Engineer: What surface does this minibinder cover on its target, a DUF952 domain-containing protein from Actinomycetota?

Target sequence: MIWHIALKTDWVEAQASRDYRISTRGMTLDEVGYIHCSTTEQIEGVARRFYSDVSELLLLEIDPDLVDADIIEEPPAPGVKELFPHIYGPLPIAAVRSVRQWTKSETGWQLPDQGPENATALSEPFSA

Starting binder: RRRRLTIREVREFRREFAELAERRLREYGSRRPARRLLRILEYAEESGEYDEDFLRAFRANIRIFMMWQGIPEDFQ

The predicted pose of the binder on its target:
């Protein structure tokens, strides 16, 4: 399973189009060429680095077998050694296995002890 | 003329961009490479010689580079 950190507004907009096309906050799939994703271990670091100014996020749990586009682990930018999974195409809503609400605590972005799977699930990720 | 880049083309562009940016990082730190890349993009846009998909990819790679280097979007 791979994960994507999403703003709620971006996820809501994806319901109308039936696929999700945001790479990271403020940048679209068409601009970048891929959707930036995270492994379980990378979620907190990305949130702390790029989402310190917000208090609510969604965690999209992605089933890679349901993604038609290639998923490639690679550095996200020059000068960065860490590898992140990138989806080279749109993310179908149907590939999102769960959507979980994640609220920043007083001590910052911290996941429950057993990872993002234990964050508060929203009901179904999408009901058409 | 509008043509969507293939996955191979996107990855090749990212690799070539990374080589350019990493060379500049070693020489100058992060702010100067970003400024240089933005100027190169500006010249390319003004020239009229590059298709829109190429220019979009170049701008996106600069934005991603700046984001990971902690450089704000309004940087000069």
């Amino acid at each position: 399973m791979i994960w994507h950190i999403a703003l709620k507004t971006d996820w809501v907009e994806a319901q109308a189009s039936r696929d999700y096309r945001i790479s990271t906050r403020g940048m679209t799939l068409d601009e970048v060429g891929y959707i930036h994703c995270s492994t379980t271990e990378q979620i907190e670091g990305v949130a702390r680095r790029f989402y310190s100014d917000v208090s609510e996020l969604l965690l999209l749990e992605i089933d890679p077998d349901l993604v038609d586009a290639d998923i490639i682990e690679e550095p996200p930018a020059p000068g960065v050694k860490e590898l992140f999974p990138h989806i080279y195409g749109p993310l179908p809503i149907a590939a999102v296995r769960s959507v979980r609400q994640w609220t920043k605590s007083e001590t910052g972005w911290q996941l429950p002890d057993q990872g993002p799977e234990n964050a508060t699930a929203l009901s179904e990720p999408f009901s058409a | 003329r509008r043509r969507r880049l293939t996955i191979r083309e996107v990855r090749e562009f990212r690799r070539e961009f990374a080589e350019l940016a990493e060379r500049r990082l070693r020489e100058y730190g992060s702010r100067r490479p970003a400024r240089r890349l933005l100027r190169i993009l500006e010249y390319a846009e003004e020239s009229g010689e590059y298709d829109e998909d190429f220019l979009r990819a170049f701008r996106a790679n600069i934005r991603i580079f700046m984001m990971w280097q902690g450089i704000p979007e309004d940087f000069q």

Analyst: It covers the target's proline-rich loop from Pro75 to Val80, the stretch from Gly26 to Tyr34, and nearby residues including Arg49, Phe50, Glu74 and Tyr88, mainly using its first and third helices. All structures and binding effects here are computed, not measured.

Engineer: With that binder as the parent sequence, what does R14M do?

Analyst: It is predicted to be harmless, but brings no gain and is not kept. In helix 1, binder Arg14 forms a salt bridge with target Glu74, hydrogen-bonds to the Pro75 backbone and rests against Tyr34. Methionine meets target Pro78 instead. The pose shifts and binder Arg11 gains a hydrogen bond to target Tyr88, which may compensate.

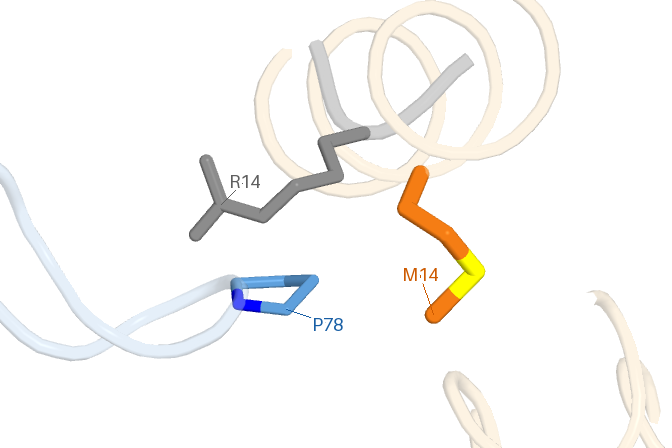
R14M near target Pro78, with the old binder laid onto the new pose, the old side chain gray, the new orange and the target blue. Dashes in these pictures mark polar contacts in a single prediction; the text follows the consensus of the predictions, so the two can differ.

Engineer: What about F65I+W68Y?

Analyst: This mutant is a far poorer predicted binder. In helix 3, Phe65 lies against target Pro78, while Trp68 nestles among target Arg49, Phe50, Pro76, Ala77, Val80 and Phe84. Smaller side chains may fill this largely nonpolar site poorly, but the mutant cannot be placed reliably, and neither mutation can be singled out.

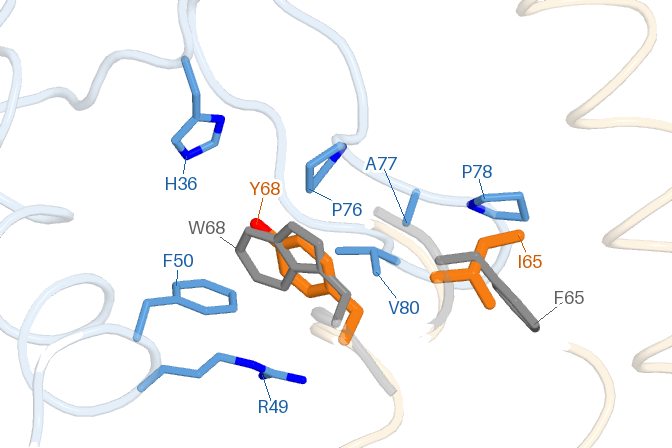
F65I+W68Y beside target Arg49, Phe50, Pro76 and Pro78.

Engineer: And R14L+E22K?

Analyst: It is predicted to bind worse. Leucine cannot reproduce Arg14's salt bridge, and lysine reverses the charge of binder Glu22, which touches target Pro78 and hydrogen-bonds to the Gly79 backbone. Either could matter, and the new contacts are uncertain.

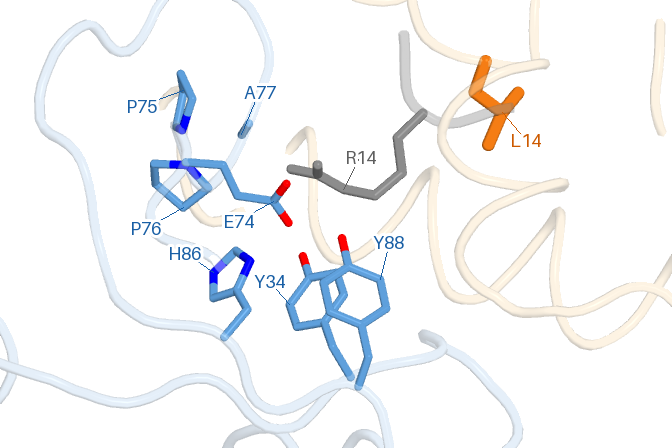
R14L laid onto the parent's pose, near target Tyr34, Glu74 and Pro75.

Engineer: How does R11M+A18G fare?

Analyst: Predicted binding is about the same, so the parent sequence stays. Methionine preserves Arg11's packing against target Ile72 and Tyr88, plausibly by mimicking arginine's hydrocarbon stem. Glycine gives up most of Ala18's contact with target Pro78.

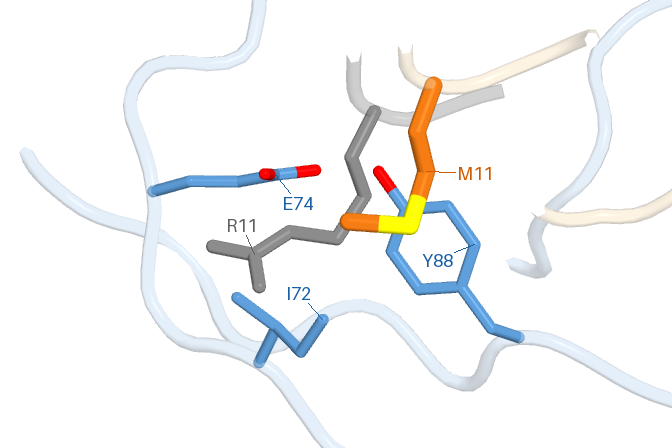
R11M beside target Ile72, Glu74 and Tyr88.

Engineer: What does A57N do?

Analyst: It is predicted to strengthen binding greatly, and joins the parent sequence. Ala57 in helix 3 only grazes target Glu31, whereas asparagine hydrogen-bonds to the backbone of Glu31 and Val32. Its short amide probably anchors the helix as a methyl group cannot. Elsewhere, binder Arg11 gains a hydrogen bond to target Tyr88, while binder Arg14 leaves target Tyr34.

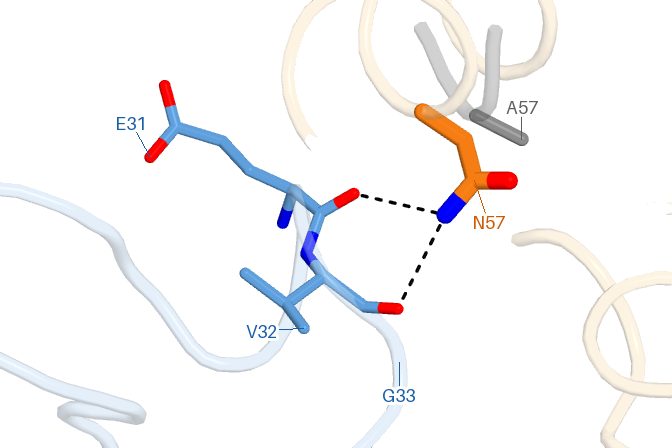
A57N beside target Glu31, Val32 and Gly33.

Engineer: And V10I on that parent?

Analyst: Predicted binding hardly changes, and the mutation is not kept. Either side chain in helix 1 rests on target Gly33, so the extra carbon appears to add little.

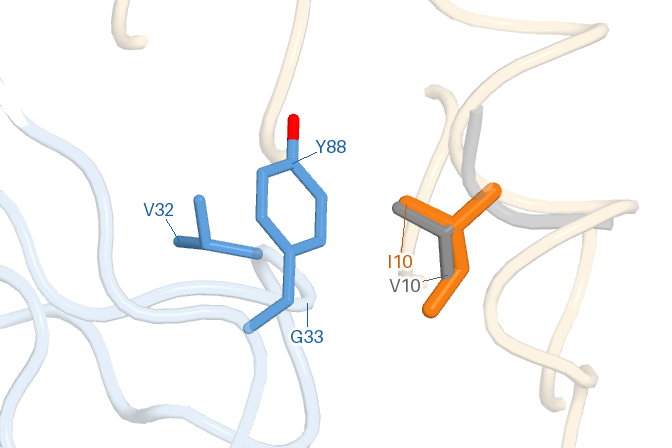
V10I near target Val32, Gly33 and Tyr88.

Engineer: What happens with R14W?

Analyst: It is predicted to be very harmful. Tryptophan trades arginine's bonds to target Glu74 and Pro75 for contact with Pro78. Methionine makes that trade harmlessly in the earlier parent, so bulk may be the problem. Binder Arg4 also loses its salt bridge to target Asp30, and binder Val10 its contact with target Gly33.

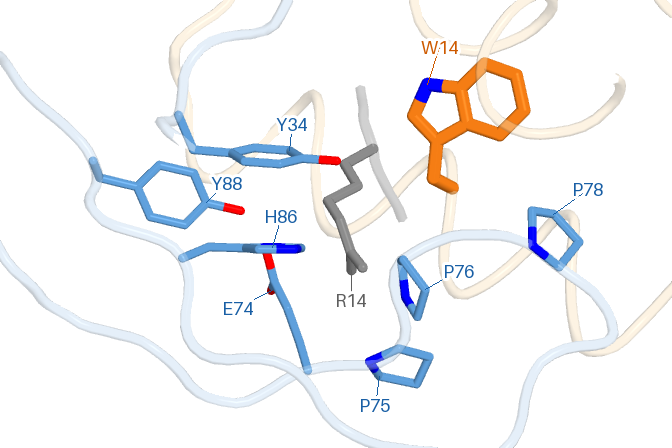
R14W among target Tyr34, Glu74, Pro75 and Pro78.

Engineer: How about W68E?

Analyst: This mutant is predicted to bind far worse. Glutamate gains a salt bridge to target Arg49, but loses the backbone hydrogen bond to it and the packing against Arg49 and Phe84. A charge pair apparently cannot replace a broad ring in these mostly hydrophobic surroundings.

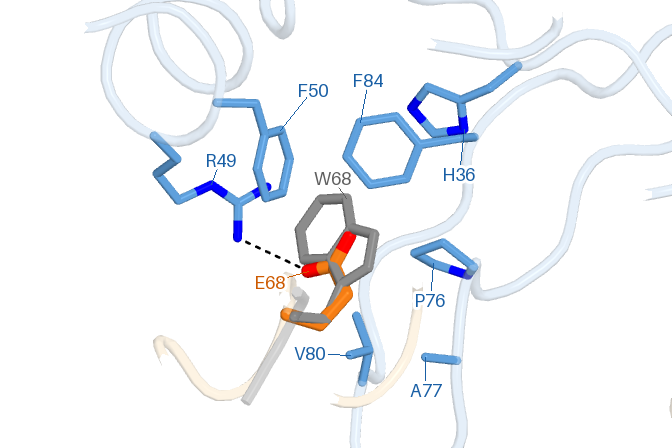
W68E among target Arg49, Phe50, Val80 and Phe84.

Engineer: And N57K+R63F?

Analyst: The pair is predicted to weaken binding sharply. Lysine bonds to the backbone of target Asp30 instead of Glu31 and Val32. Phenylalanine retains binder Arg63's contact with target Met27 but loses its hydrogen bond to the Gly26 backbone. Both changes may loosen helix 3.

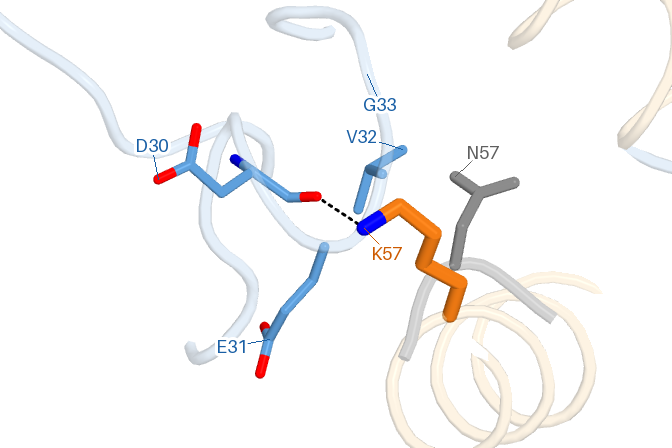
N57K near target Asp30, Glu31 and Val32.

Engineer: What does N57A+M67R give?

Analyst: A much poorer predicted binder. Alanine removes Asn57's hydrogen bonds. Arginine keeps binder Met67's contacts with target Met27 and Phe50 and adds a bond to the Arg25 backbone. Undoing A57N could account for the loss, so arginine's own effect is unclear.

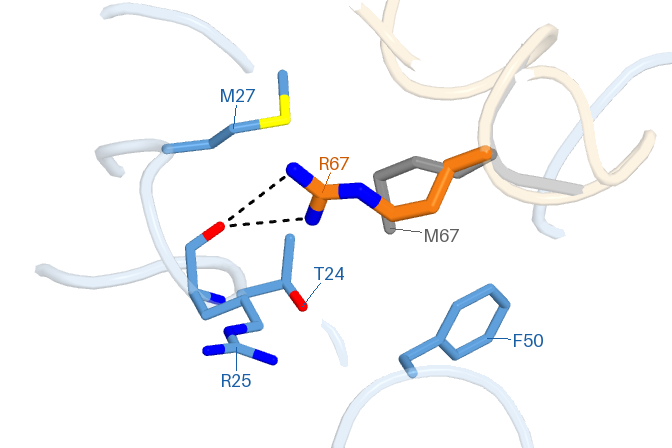
M67R beside target Arg25, Met27 and Phe50.

Engineer: What about N57Y?

Analyst: It is predicted to bind much worse. Tyrosine lies against target Glu31 and Val32 without bonding to their backbone, and binder Ala60 loses contact with Val32. This suggests that the site rewards a compact hydrogen-bonding group over added surface.

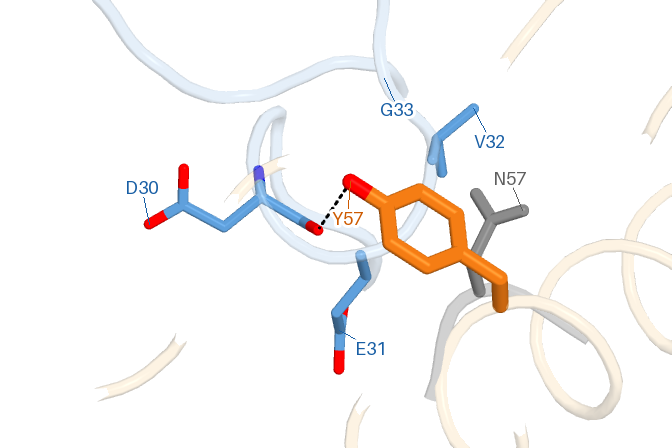
N57Y beside target Glu31 and Val32.

Engineer: And V10I+E45K?

Analyst: This is a better predicted binder, and both mutations enter the parent sequence. Ile10 touches target Gly33 just as valine does, while position 45 in helix 2 has no lasting target contact before or after. Since V10I alone is neutral, Lys45 seems to help, alone or together with Ile10, but the contacts do not show how.

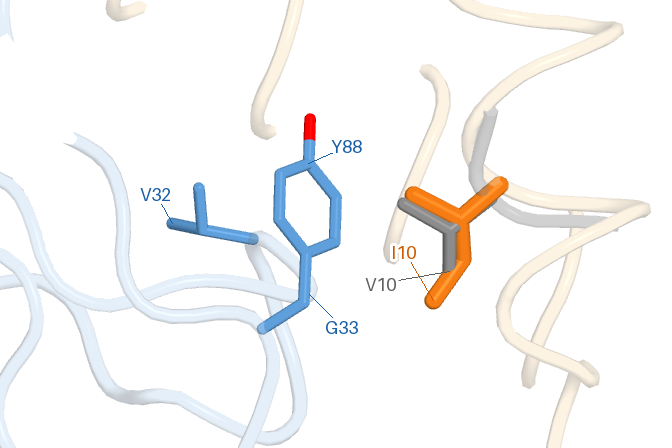
V10I with target Val32, Gly33 and Tyr88.

Engineer: How does L38Y fare?

Analyst: It is predicted to weaken binding. Neither side chain at this helix 2 position steadily touches the target, yet binder Gln69 loses its hydrogen bond to the target's Pro78 backbone, suggesting an indirect effect.

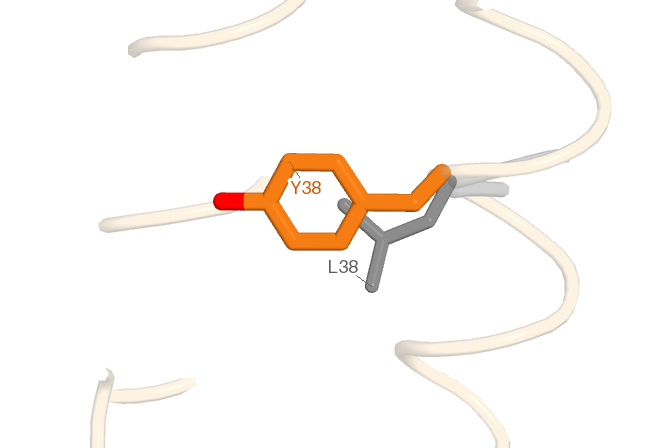
L38Y, with no target residue close enough to draw.

Engineer: What happens with I10Y+F65D?

Analyst: Together they are predicted to be very harmful. Tyrosine keeps the contact with target Gly33, reaches Val32 and bonds to the Asp30 backbone. Aspartate, however, only skims target Pro78, and binder Ala18 and Glu22 also lose their packing there. Uncovering that proline may be costly, though the mutations' effects cannot be separated.

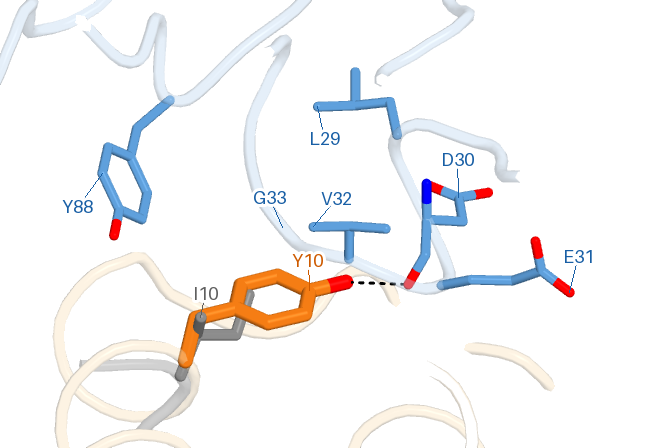
I10Y near target Asp30, Val32 and Gly33.

Engineer: And I7V+R31L?

Analyst: The mutant is predicted to bind worse. Valine retains binder Ile7's contact with target Tyr88, and position 31 in helix 2 has no steady target partner either way. Binder Arg11 loses its bonds to target Glu74 and Tyr88, which may contribute.

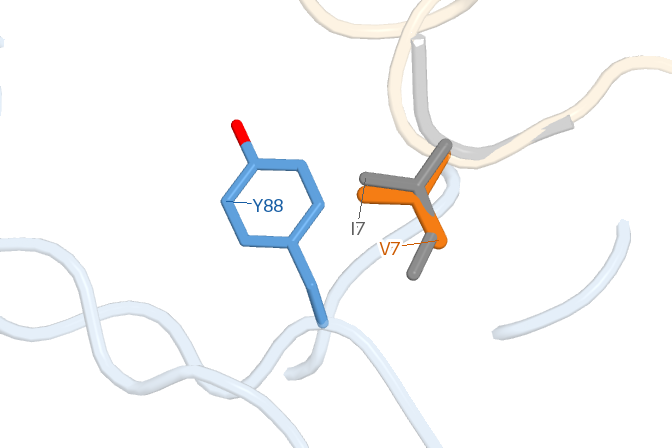
I7V beside target Tyr88.

Engineer: What does Q69V do?

Analyst: It is predicted to weaken binding greatly. Gln69 in helix 3 hydrogen-bonds to the backbone of target Pro78, which the short, nonpolar valine scarcely reaches. Binder Glu22's bond to target Gly79 also disappears, so the loop is probably held less securely.

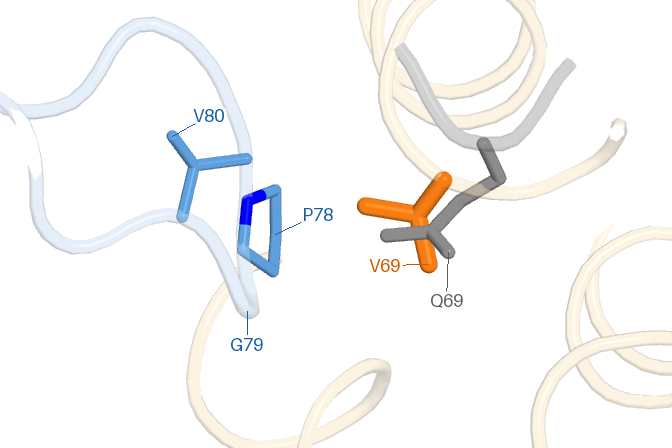
Q69V near target Pro78, Gly79 and Val80.

Engineer: How about L25F?

Analyst: It makes a poorer predicted binder. Leu25, in a binder loop, brushes target Gly79, while phenylalanine finds no stable contact. So small a difference hardly explains the result.

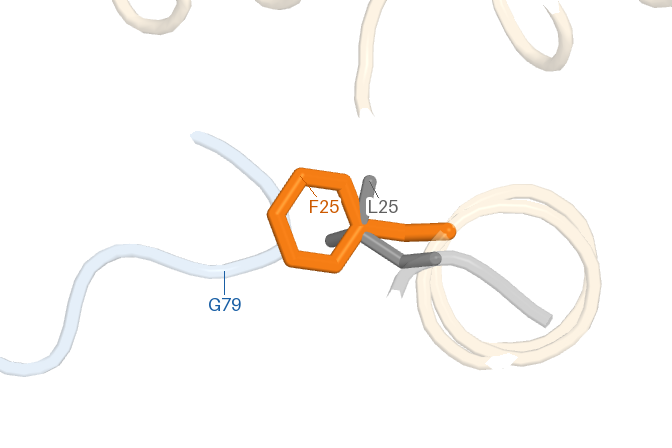
L25F near target Gly79.

Engineer: And I7V+I71V?

Analyst: The pair is predicted to be harmful. Val7 still meets target Tyr88, and binder loop position 71 still has no steady target contact, but binder Glu22 loses its bond to target Gly79. Both mutants containing I7V fare worse, though neither isolates it.

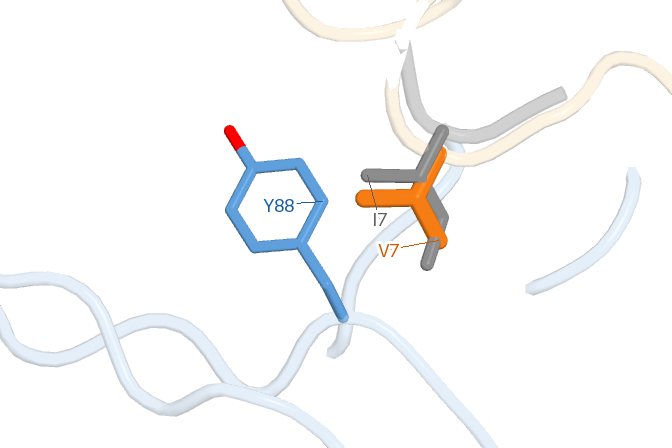
I7V with target Tyr88.

Engineer: What about A21G+E52P?

Analyst: It is predicted to bind far worse. Glycine loses most of binder Ala21's contact with target Pro78, and binder Ala18 loses its packing there as Leu25 moves in. Position 52 in helix 3 has no lasting target contact in either form. Glycine and proline can both destabilize helices, so either might be responsible.

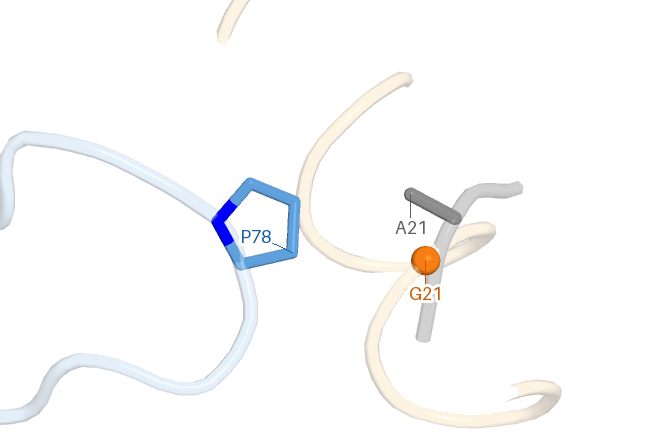
A21G beside target Pro78.

Engineer: Which design is best overall?

Analyst: The one carrying V10I+E45K+A57N, which is predicted to bind far better than the start.

Final sequence: RRRRLTIREIREFRREFAELAERRLREYGSRRPARRLLRILEYAKESGEYDEDFLRNFRANIRIFMMWQGIPEDFQ

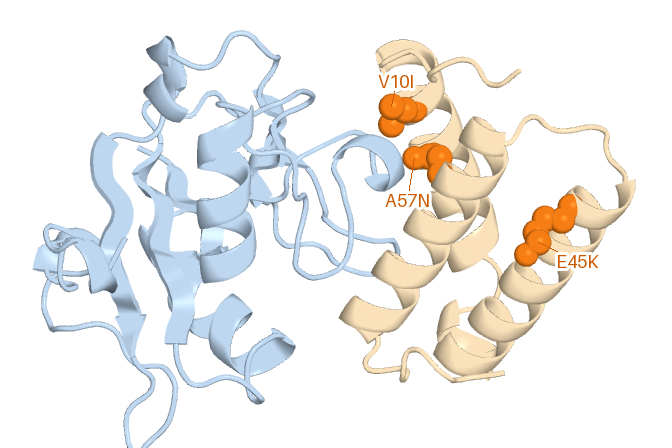
The final complex, with the target pale blue, the binder pale orange and the side chains that differ from the start as orange spheres.

Engineer: What does this target want from a binder?

Analyst: The predictions favor amide side chains that reach the target's backbone: binder Asn57 at target Glu31 and Val32, and binder Gln69 at target Pro78. They also favor a large aromatic, binder Trp68, in the site lined by target Phe50, Val80 and Phe84.

Less certainly, since the evidence comes from paired mutations, they favor nonpolar cover for target Pro78 from binder Ala21 and Phe65, and keeping binder Ile7, Glu22 and Lys45. Binder position 10 accepts valine or isoleucine, and positions 11 and 14 tolerate methionine in place of arginine, at least in the starting design.

The predictions argue against bulky rings at binder positions 14, 25, 38 and 57, glutamate at 68 and valine at 69. A new salt bridge or extra packing need not repay the contacts it replaces.